# Side-chain swaps in a nanobody against a Mangrovimonas sorting domain protein

The target is a secretion system C-terminal sorting domain-containing protein from an unclassified Mangrovimonas, possibly a single domain of it. The site comprises several strands and an adjoining loop.

Target sequence: MENNQIDLAKITYSKFSKELKVKASQGTNLKNVSVYNVLGQRILNKTRLNSNETSLIFSRVENQSYVVVIESSEGVFSKIIALNNL

Starting nanobody (VHH): QVQLVESGGGLVQAGDSLRLSCAASGLTSDSYVLGWFRQAPGREREFVASIMVRFNITYGTDSVKGRFAISRDNAKNTMYLQMNSLKPEDTAVYYCAAWPLGGPYRDYGYWGQGTQVTVSS

Co-folded model of the target and the binder:
Amino acid sequence: MENNQIDLAKITYSKFSKELKVKASQGTNLKNVSVYNVLGQRILNKTRLNSNETSLIFSRVENQSYVVVIESSEGVFSKIIALNNL
Amino acid sequence: QVQLVESGGGLVQAGDSLRLSCAASGLTSDSYVLGWFRQAPGREREFVASIMVRFNITYGTDSVKGRFAISRDNAKNTMYLQMNSLKPEDTAVYYCAAWPLGGPYRDYGYWGQGTQVTVSS
Repeated sequence: MENNQIDLAKITYSKFSKELKVKASQGTNLKNVSVYNVLGQRILNKTRLNSNETSLIFSRVENQSYVVVIESSEGVFSKIIALNNL
Repeated sequence: QVQLVESGGGLVQAGDSLRLSCAASGLTSDSYVLGWFRQAPGREREFVASIMVRFNITYGTDSVKGRFAISRDNAKNTMYLQMNSLKPEDTAVYYCAAWPLGGPYRDYGYWGQGTQVTVSS
């Protein structure tokens, strides 16, 4: 079964600023953003958000996948992303 | 009490497929990670694939990506590892495991007894 969930947030990482940027679709307010490694350990967590966008400092990125979990006014969404430290 | 029981291992030829099952009991919430690890003779146990139950997110390591797929049947509390295009290098004892989301698997994980997969060339 394919996932029917609409992707309501764009996630990018800047190696220059070491920021993981999350921008929700228009009309969506972020509440909480968490980052897990693939073994389910929580690496980052930013709470009490009230904006359609945020950034998190992620200084120690490894060449691997991470799971970003976004709690928003439109519900909880999650996305796996591949990052590297090159 | 959490109990994990693997099944479905066996002897197969290179290129064959095999499906492992992990019957889980005692898991009362979706706040767990379920995973597969494997251990070849003379090697340390290595991570293969995981599913974060709450988020329904799966991941497999690079060596198995595109060949192995992890899935779960909520109604049966059973996790599966579908292994396609098997290679002799996949020969190992395969373990299923469960550990709390957010926590380390080494200190708080539950483990099955393992099932042998042997892939002959």

All structures and effects on binding are computed, not measured. Numbering is sequential along each chain and follows no antibody scheme. Each candidate carries swaps in the template, the best binder so far.

## F55->Y, I57->V and Y105->F

In CDR2, F55 rests on target Y36 and V69, and I57 on target V67, S78 and I80. In CDR3, Y105 meets target L39. Upon these swaps, the complex is predicted to form more readily, and the candidate becomes the template.

Y55 additionally reaches target V76, V57 releases target S78, and F105 keeps target L39. Binder M52 also gains target Y36. A better fit to the largely nonpolar strands is plausible, but no single swap can be credited.

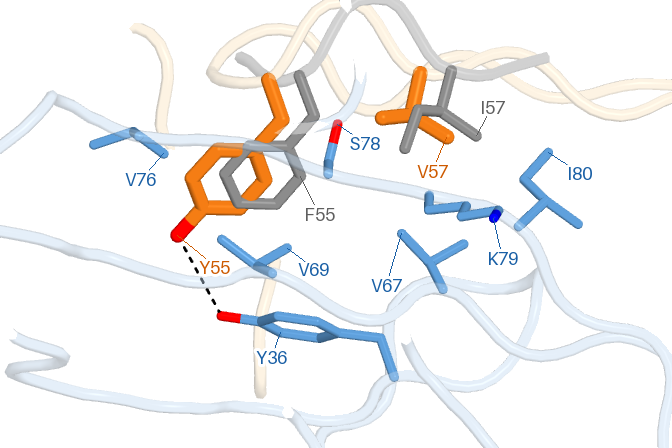
F55->Y and I57->V near target Y36, V67, V69, V76 and I80, with old side chains gray, new ones orange and target residues blue. Throughout, dashed lines are the polar contacts of just the one model drawn; a bond that most other predictions lack is treated as absent in the text.

## T58->G, Y59->F and L101->N

Binder T58 grazes target M1 and I80, Y59 lies against target V38 and S65, and L101 against target Y36. The computed verdict is a large loss for binding.

No reliable pose emerges. Losing the tyrosine hydroxyl, loosening CDR2 with glycine or placing a polar amide against an aromatic ring could each contribute.

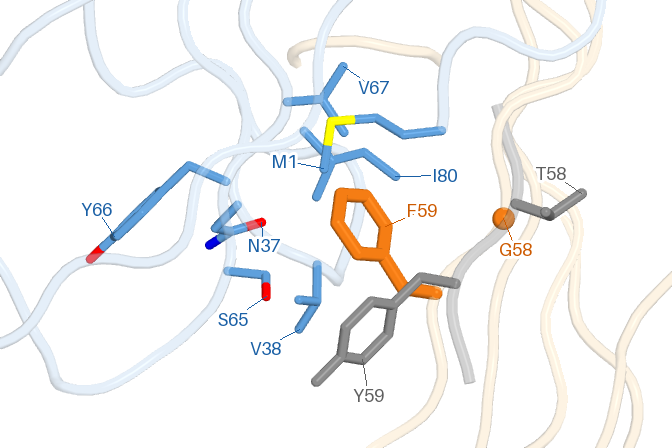
Y59->F and T58->G near target M1, V38, S65 and I80.

## M52->L, Y55->V and G102->N

Binder M52 contacts target Y36 and V67, while Y55 covers target Y36, V69 and V76. G102 forms backbone-to-backbone hydrogen bonds with target G40 and R42. This variant is expected to lose much of its affinity.

Its placement is uncertain. Valine may be too short to replace the ring, and asparagine may disturb the close backbone pairing.

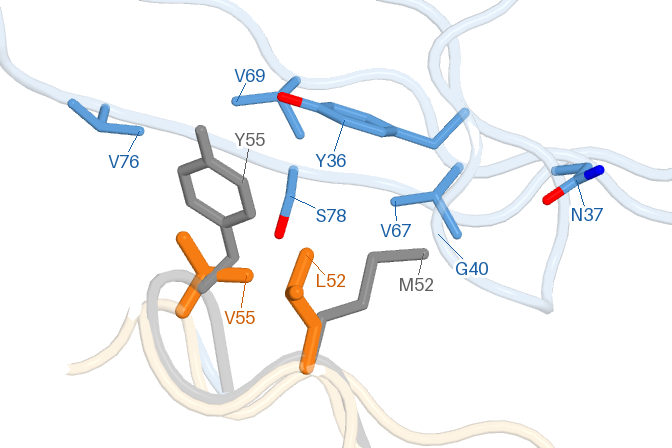
Y55->V and M52->L, laid onto the template's pose, near target Y36, V67, V69 and V76.

## W99->G and Y108->G

In CDR3, W99 leans on target L39 and hydrogen-bonds to its backbone, whereas Y108 has no lasting target contact. Following the swaps, the modelled complex shows improved binding, and both are carried forward.

Neither glycine holds a contact. Instead, binder V33 gains target L39 and Y59 gains target I80, while L101 loses target G40. Removing bulk may let the binder settle more favorably, outweighing the lost hydrogen bond, although the two swaps are not tested separately.

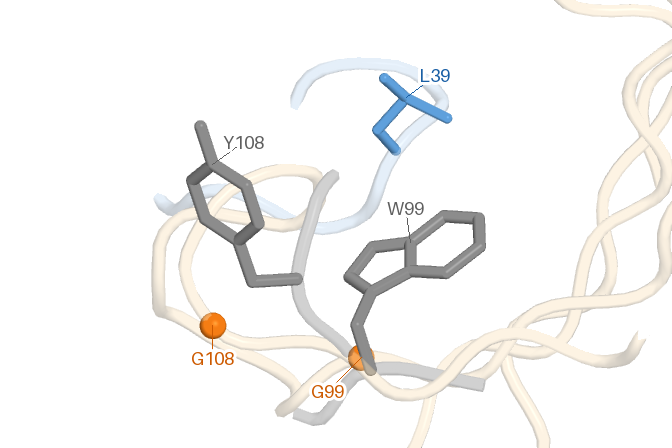
W99->G and Y108->G with target L39.

## V33->F, S50->L and G102->Y

V33 in CDR1 touches target L39, S50 in CDR2 hydrogen-bonds to the backbone of target V38, and G102 pairs with target G40 and R42. Relative to the template, this candidate is predicted to bind far worse.

No dependable complex results. All three swaps add bulk around the target loop, which suggests crowding, and leucine cannot supply serine's hydrogen bond.

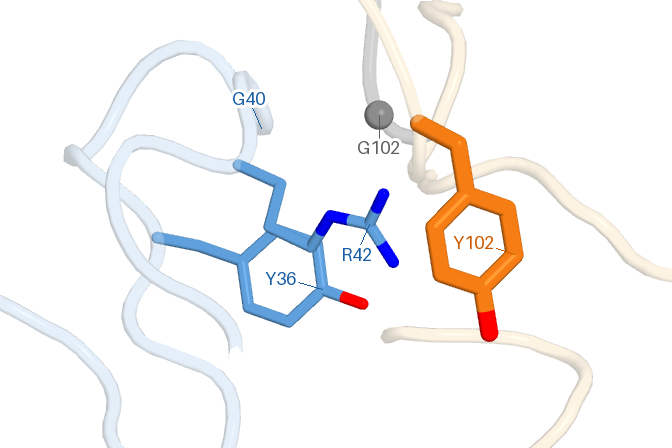
G102->Y near target Y36, G40 and R42.

## V57->M and G102->A

Binder V57 sits on target V67 and I80, and G102 bonds to the target loop's backbone. With these swaps, the complex is expected to form much less readily.

The pose is unresolved. Even a methyl group may be too much at position 102, but the longer methionine could equally be responsible.

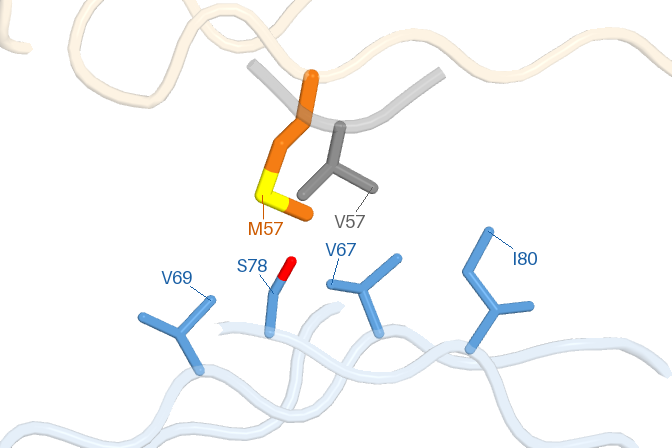
V57->M near target V67, V69, S78 and I80.

## V33->L and G103->M

Binder V33 meets target L39, and G103 in CDR3 only brushes target G40 and Q41. By prediction, the pair is a major loss for binding.

The binder cannot be placed with confidence. Both residues grow, so limited room beside the loop may outweigh any benefit of added hydrophobic surface.

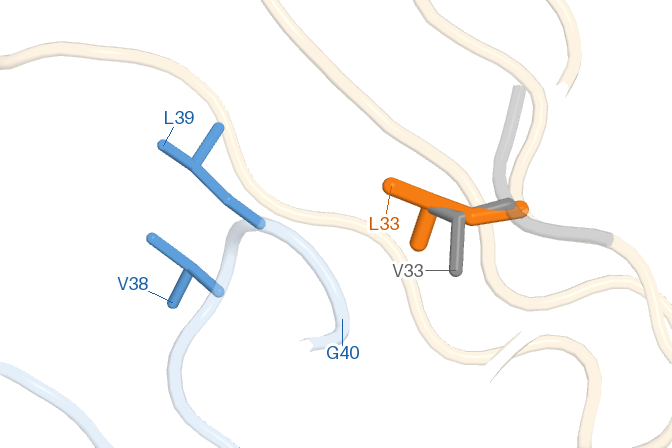
V33->L near target V38, L39 and G40.

## Y55->F and V57->I

These swaps restore two starting residues. Binder Y55 contacts target Y36, V69 and V76, and V57 contacts target V67 and I80. The variant is predicted to lose substantial affinity.

F55 gives up target V76, both new residues touch target S78, and binder M52 gains target V38. Pressing nonpolar groups against a polar serine may be a poor exchange. Since F105 remains, the result supports Y55 and V57 as a pair.

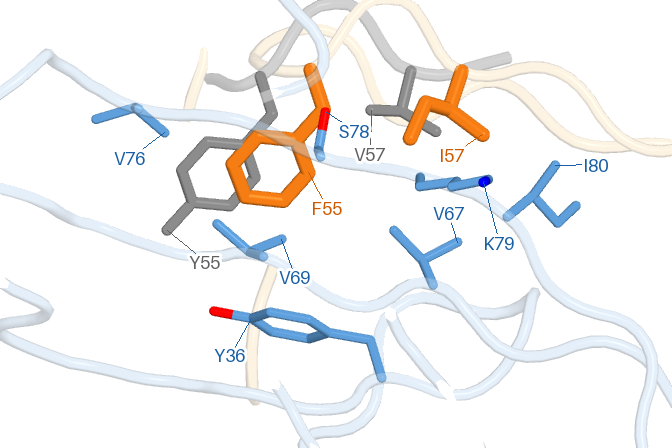
Y55->F and V57->I near target V67, V69, V76, S78 and I80.

## M52->F

Binder M52 lies against target Y36 and V67. Following this single swap, the complex shows improved predicted binding, and F52 enters the template.

The ring keeps both contacts and adds target V38 and G40, although binder Y55 leaves target Y36. A broad, rigid side chain probably fills the junction of strands and loop better than flexible methionine.

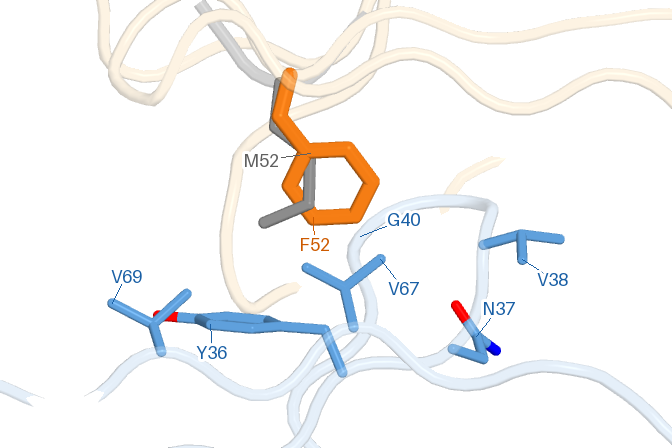
M52->F near target Y36, V38, G40 and V67.

## F52->M, Y55->F and F105->Y

Three positions revert to their starting residues. Binder F52 spans target Y36, V38, G40 and V67, Y55 covers target V69 and V76, and F105 meets target L39. Compared with the template, the candidate is expected to bind much worse.

No trustworthy pose is found. The first two reversions plausibly undo earlier packing gains, while the effect of a hydroxyl at 105 cannot be separated out.

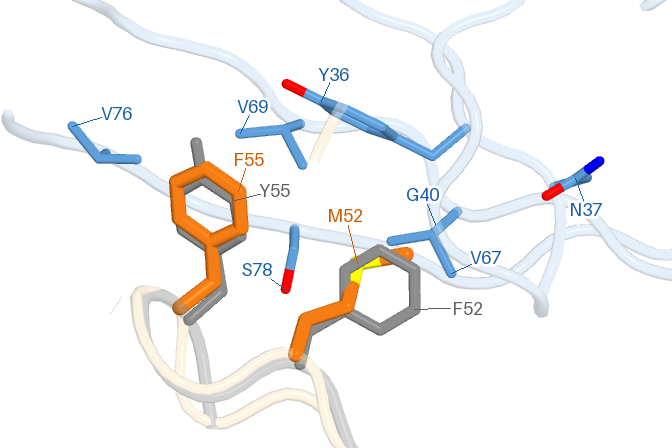
F52->M and Y55->F near target Y36, V67, V69 and V76.

## Y59->H, L101->G and F105->L

Binder Y59 rests on target V38, S65 and I80, L101 on target Y36, and F105 on target L39. Upon these swaps, the modelled complex forms far less readily.

The binder shifts, and none of the new residues keeps a stable contact. V33 also loses target L39, and G102 its bond to target G40. Shrinking three supports together probably leaves too little to hold the original orientation.

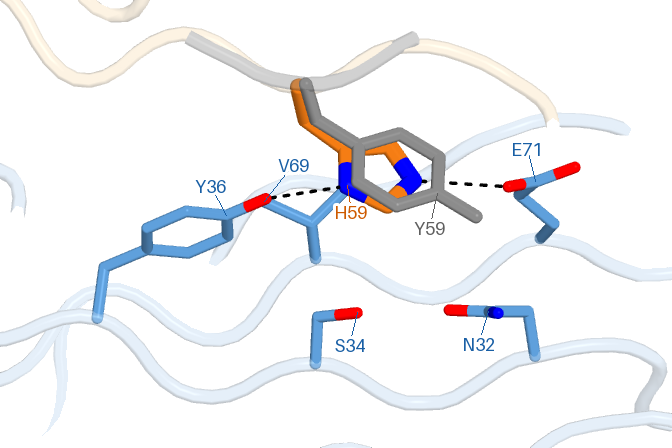
Y59->H, with the old binder laid onto the new pose, near target N32, S34, Y36, V69 and E71.

## N56->A, L101->M and F105->W

N56 in CDR2 has no consistent target partner, while L101 touches target Y36 and F105 touches target L39. The calculation marks this set as a heavy loss for binding.

A56 remains free, M101 and W105 keep the same partners, and binder V33 gains target G40. These contacts do not explain the loss.

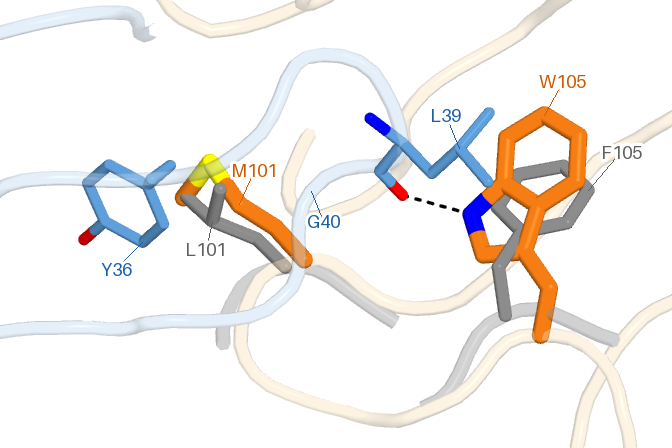
L101->M and F105->W near target Y36, L39 and G40.

## S50->W

Binder S50 hydrogen-bonds to the backbone of target V38. The tryptophan variant is expected to suffer a large drop in affinity.

It has no well-defined pose. This isolated swap suggests that a bulky indole cannot fit where a small hydroxyl reaches the target backbone.

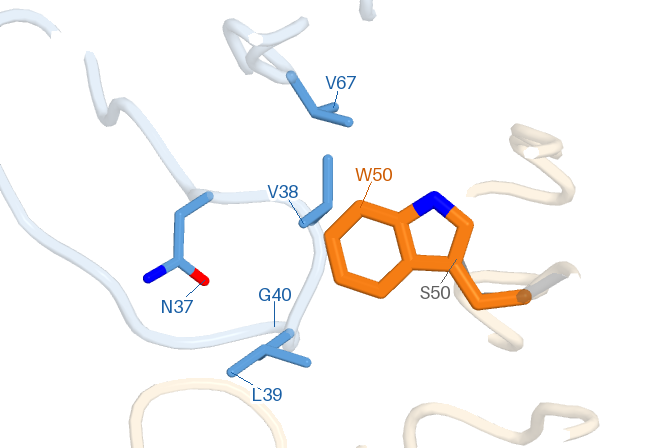
S50->W near target N37, V38, L39 and G40.

## N56->D

Binder N56 makes no persistent contact with the target. Following the swap, predicted binding is essentially unchanged, and the template keeps asparagine.

D56 likewise has no steady partner, which probably explains why a similarly sized, negatively charged residue is tolerated.

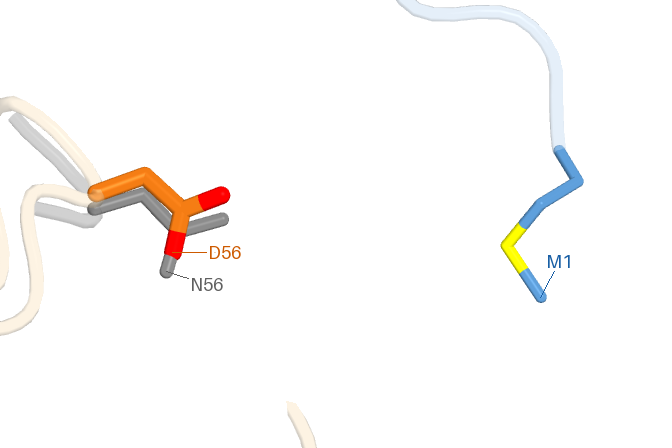
N56->D with target M1.

## S50->D, F52->I and N56->F

Binder S50 bonds to target V38, F52 covers target Y36, V38, G40 and V67, and N56 is unengaged. Relative to the template, the candidate is computed to bind far worse.

No convincing arrangement emerges. Burying a charge at 50 could be costly, as could losing the ring at 52. The role of F56 is unknown.

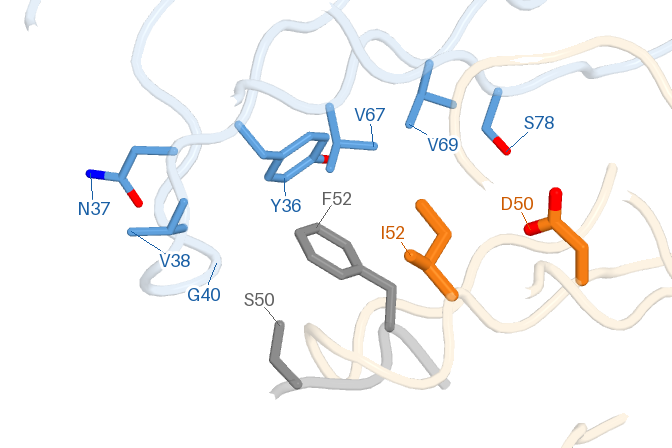
F52->I and S50->D near target Y36, V38, G40 and V67.

## Y55->I

Binder Y55 lies across target V69 and V76. Upon this swap, the complex is predicted to form much less readily.

I55 only skims target V67, V69, V76 and S78, although binder L101 regains target G40. Hydrophobicity alone appears insufficient, as the branched side chain lacks tyrosine's reach and flat face.

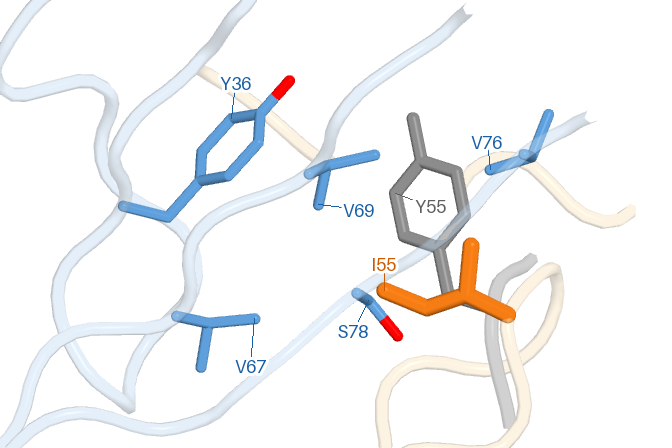
Y55->I near target V67, V69, V76 and S78.

## Y55->E, G102->F and G103->I

Binder Y55 covers target V69 and V76, G102 pairs with target G40 and R42, and G103 lightly touches target G40 and Q41. The predicted result is a severe loss for binding.

The binding geometry is undetermined. Glutamate would put a charge against two valines, and replacing both glycines may obstruct backbone pairing.

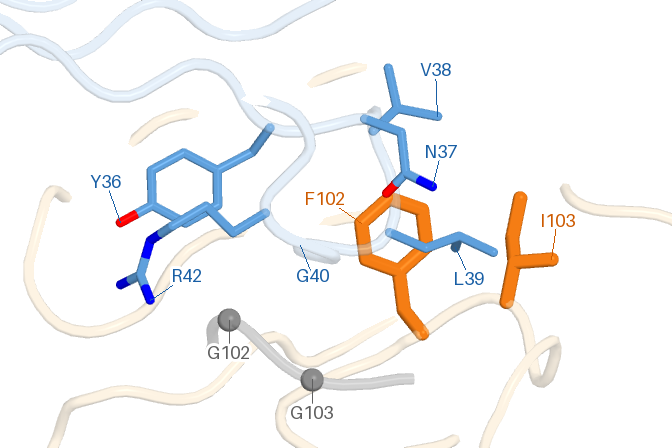
G102->F and G103->I, laid onto the template's pose, near target Y36, L39, G40 and R42.

## The resulting design

The best design is the M52->F candidate, which also carries F55->Y, I57->V, W99->G, Y105->F and Y108->G. It is predicted to bind far better than the starting nanobody, and its interface is modelled with confidence.

Final sequence: QVQLVESGGGLVQAGDSLRLSCAASGLTSDSYVLGWFRQAPGREREFVASIFVRYNVTYGTDSVKGRFAISRDNAKNTMYLQMNSLKPEDTAVYYCAAGPLGGPFRDGGYWGQGTQVTVSS

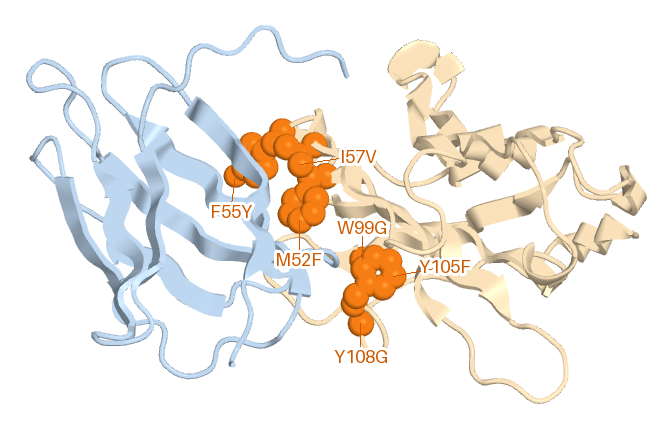
The final complex, with the target pale blue, the binder pale orange and side chains that differ from the start as orange spheres.

## What the target wants from a binder

The predictions favor a nonpolar enclosure for target L39, built from binder V33, F105 and framework F37 and F47. Across the strands and the loop's edge, they favor phenylalanine at binder position 52, tyrosine at 55 reaching target V69 and V76, and compact valine at 57 on target V67 and I80. Binder Y59 covers target V38, S65 and I80, and L101 meets target Y36.

Along the target loop's backbone, they favor small residues: binder S50 bonding to target V38, and G102 to target G40 and R42. Every candidate replacing G102 fares far worse, though each carries other swaps too. Glycines at 99 and 108 are favored together, and position 56 tolerates aspartate.

The predictions argue against tryptophan at 50 and isoleucine at 55, each tested alone. Combined swaps also caution against added bulk at 33, 57, 102 and 103, negative charge at 50 or 55, and shrinking several packing residues at once.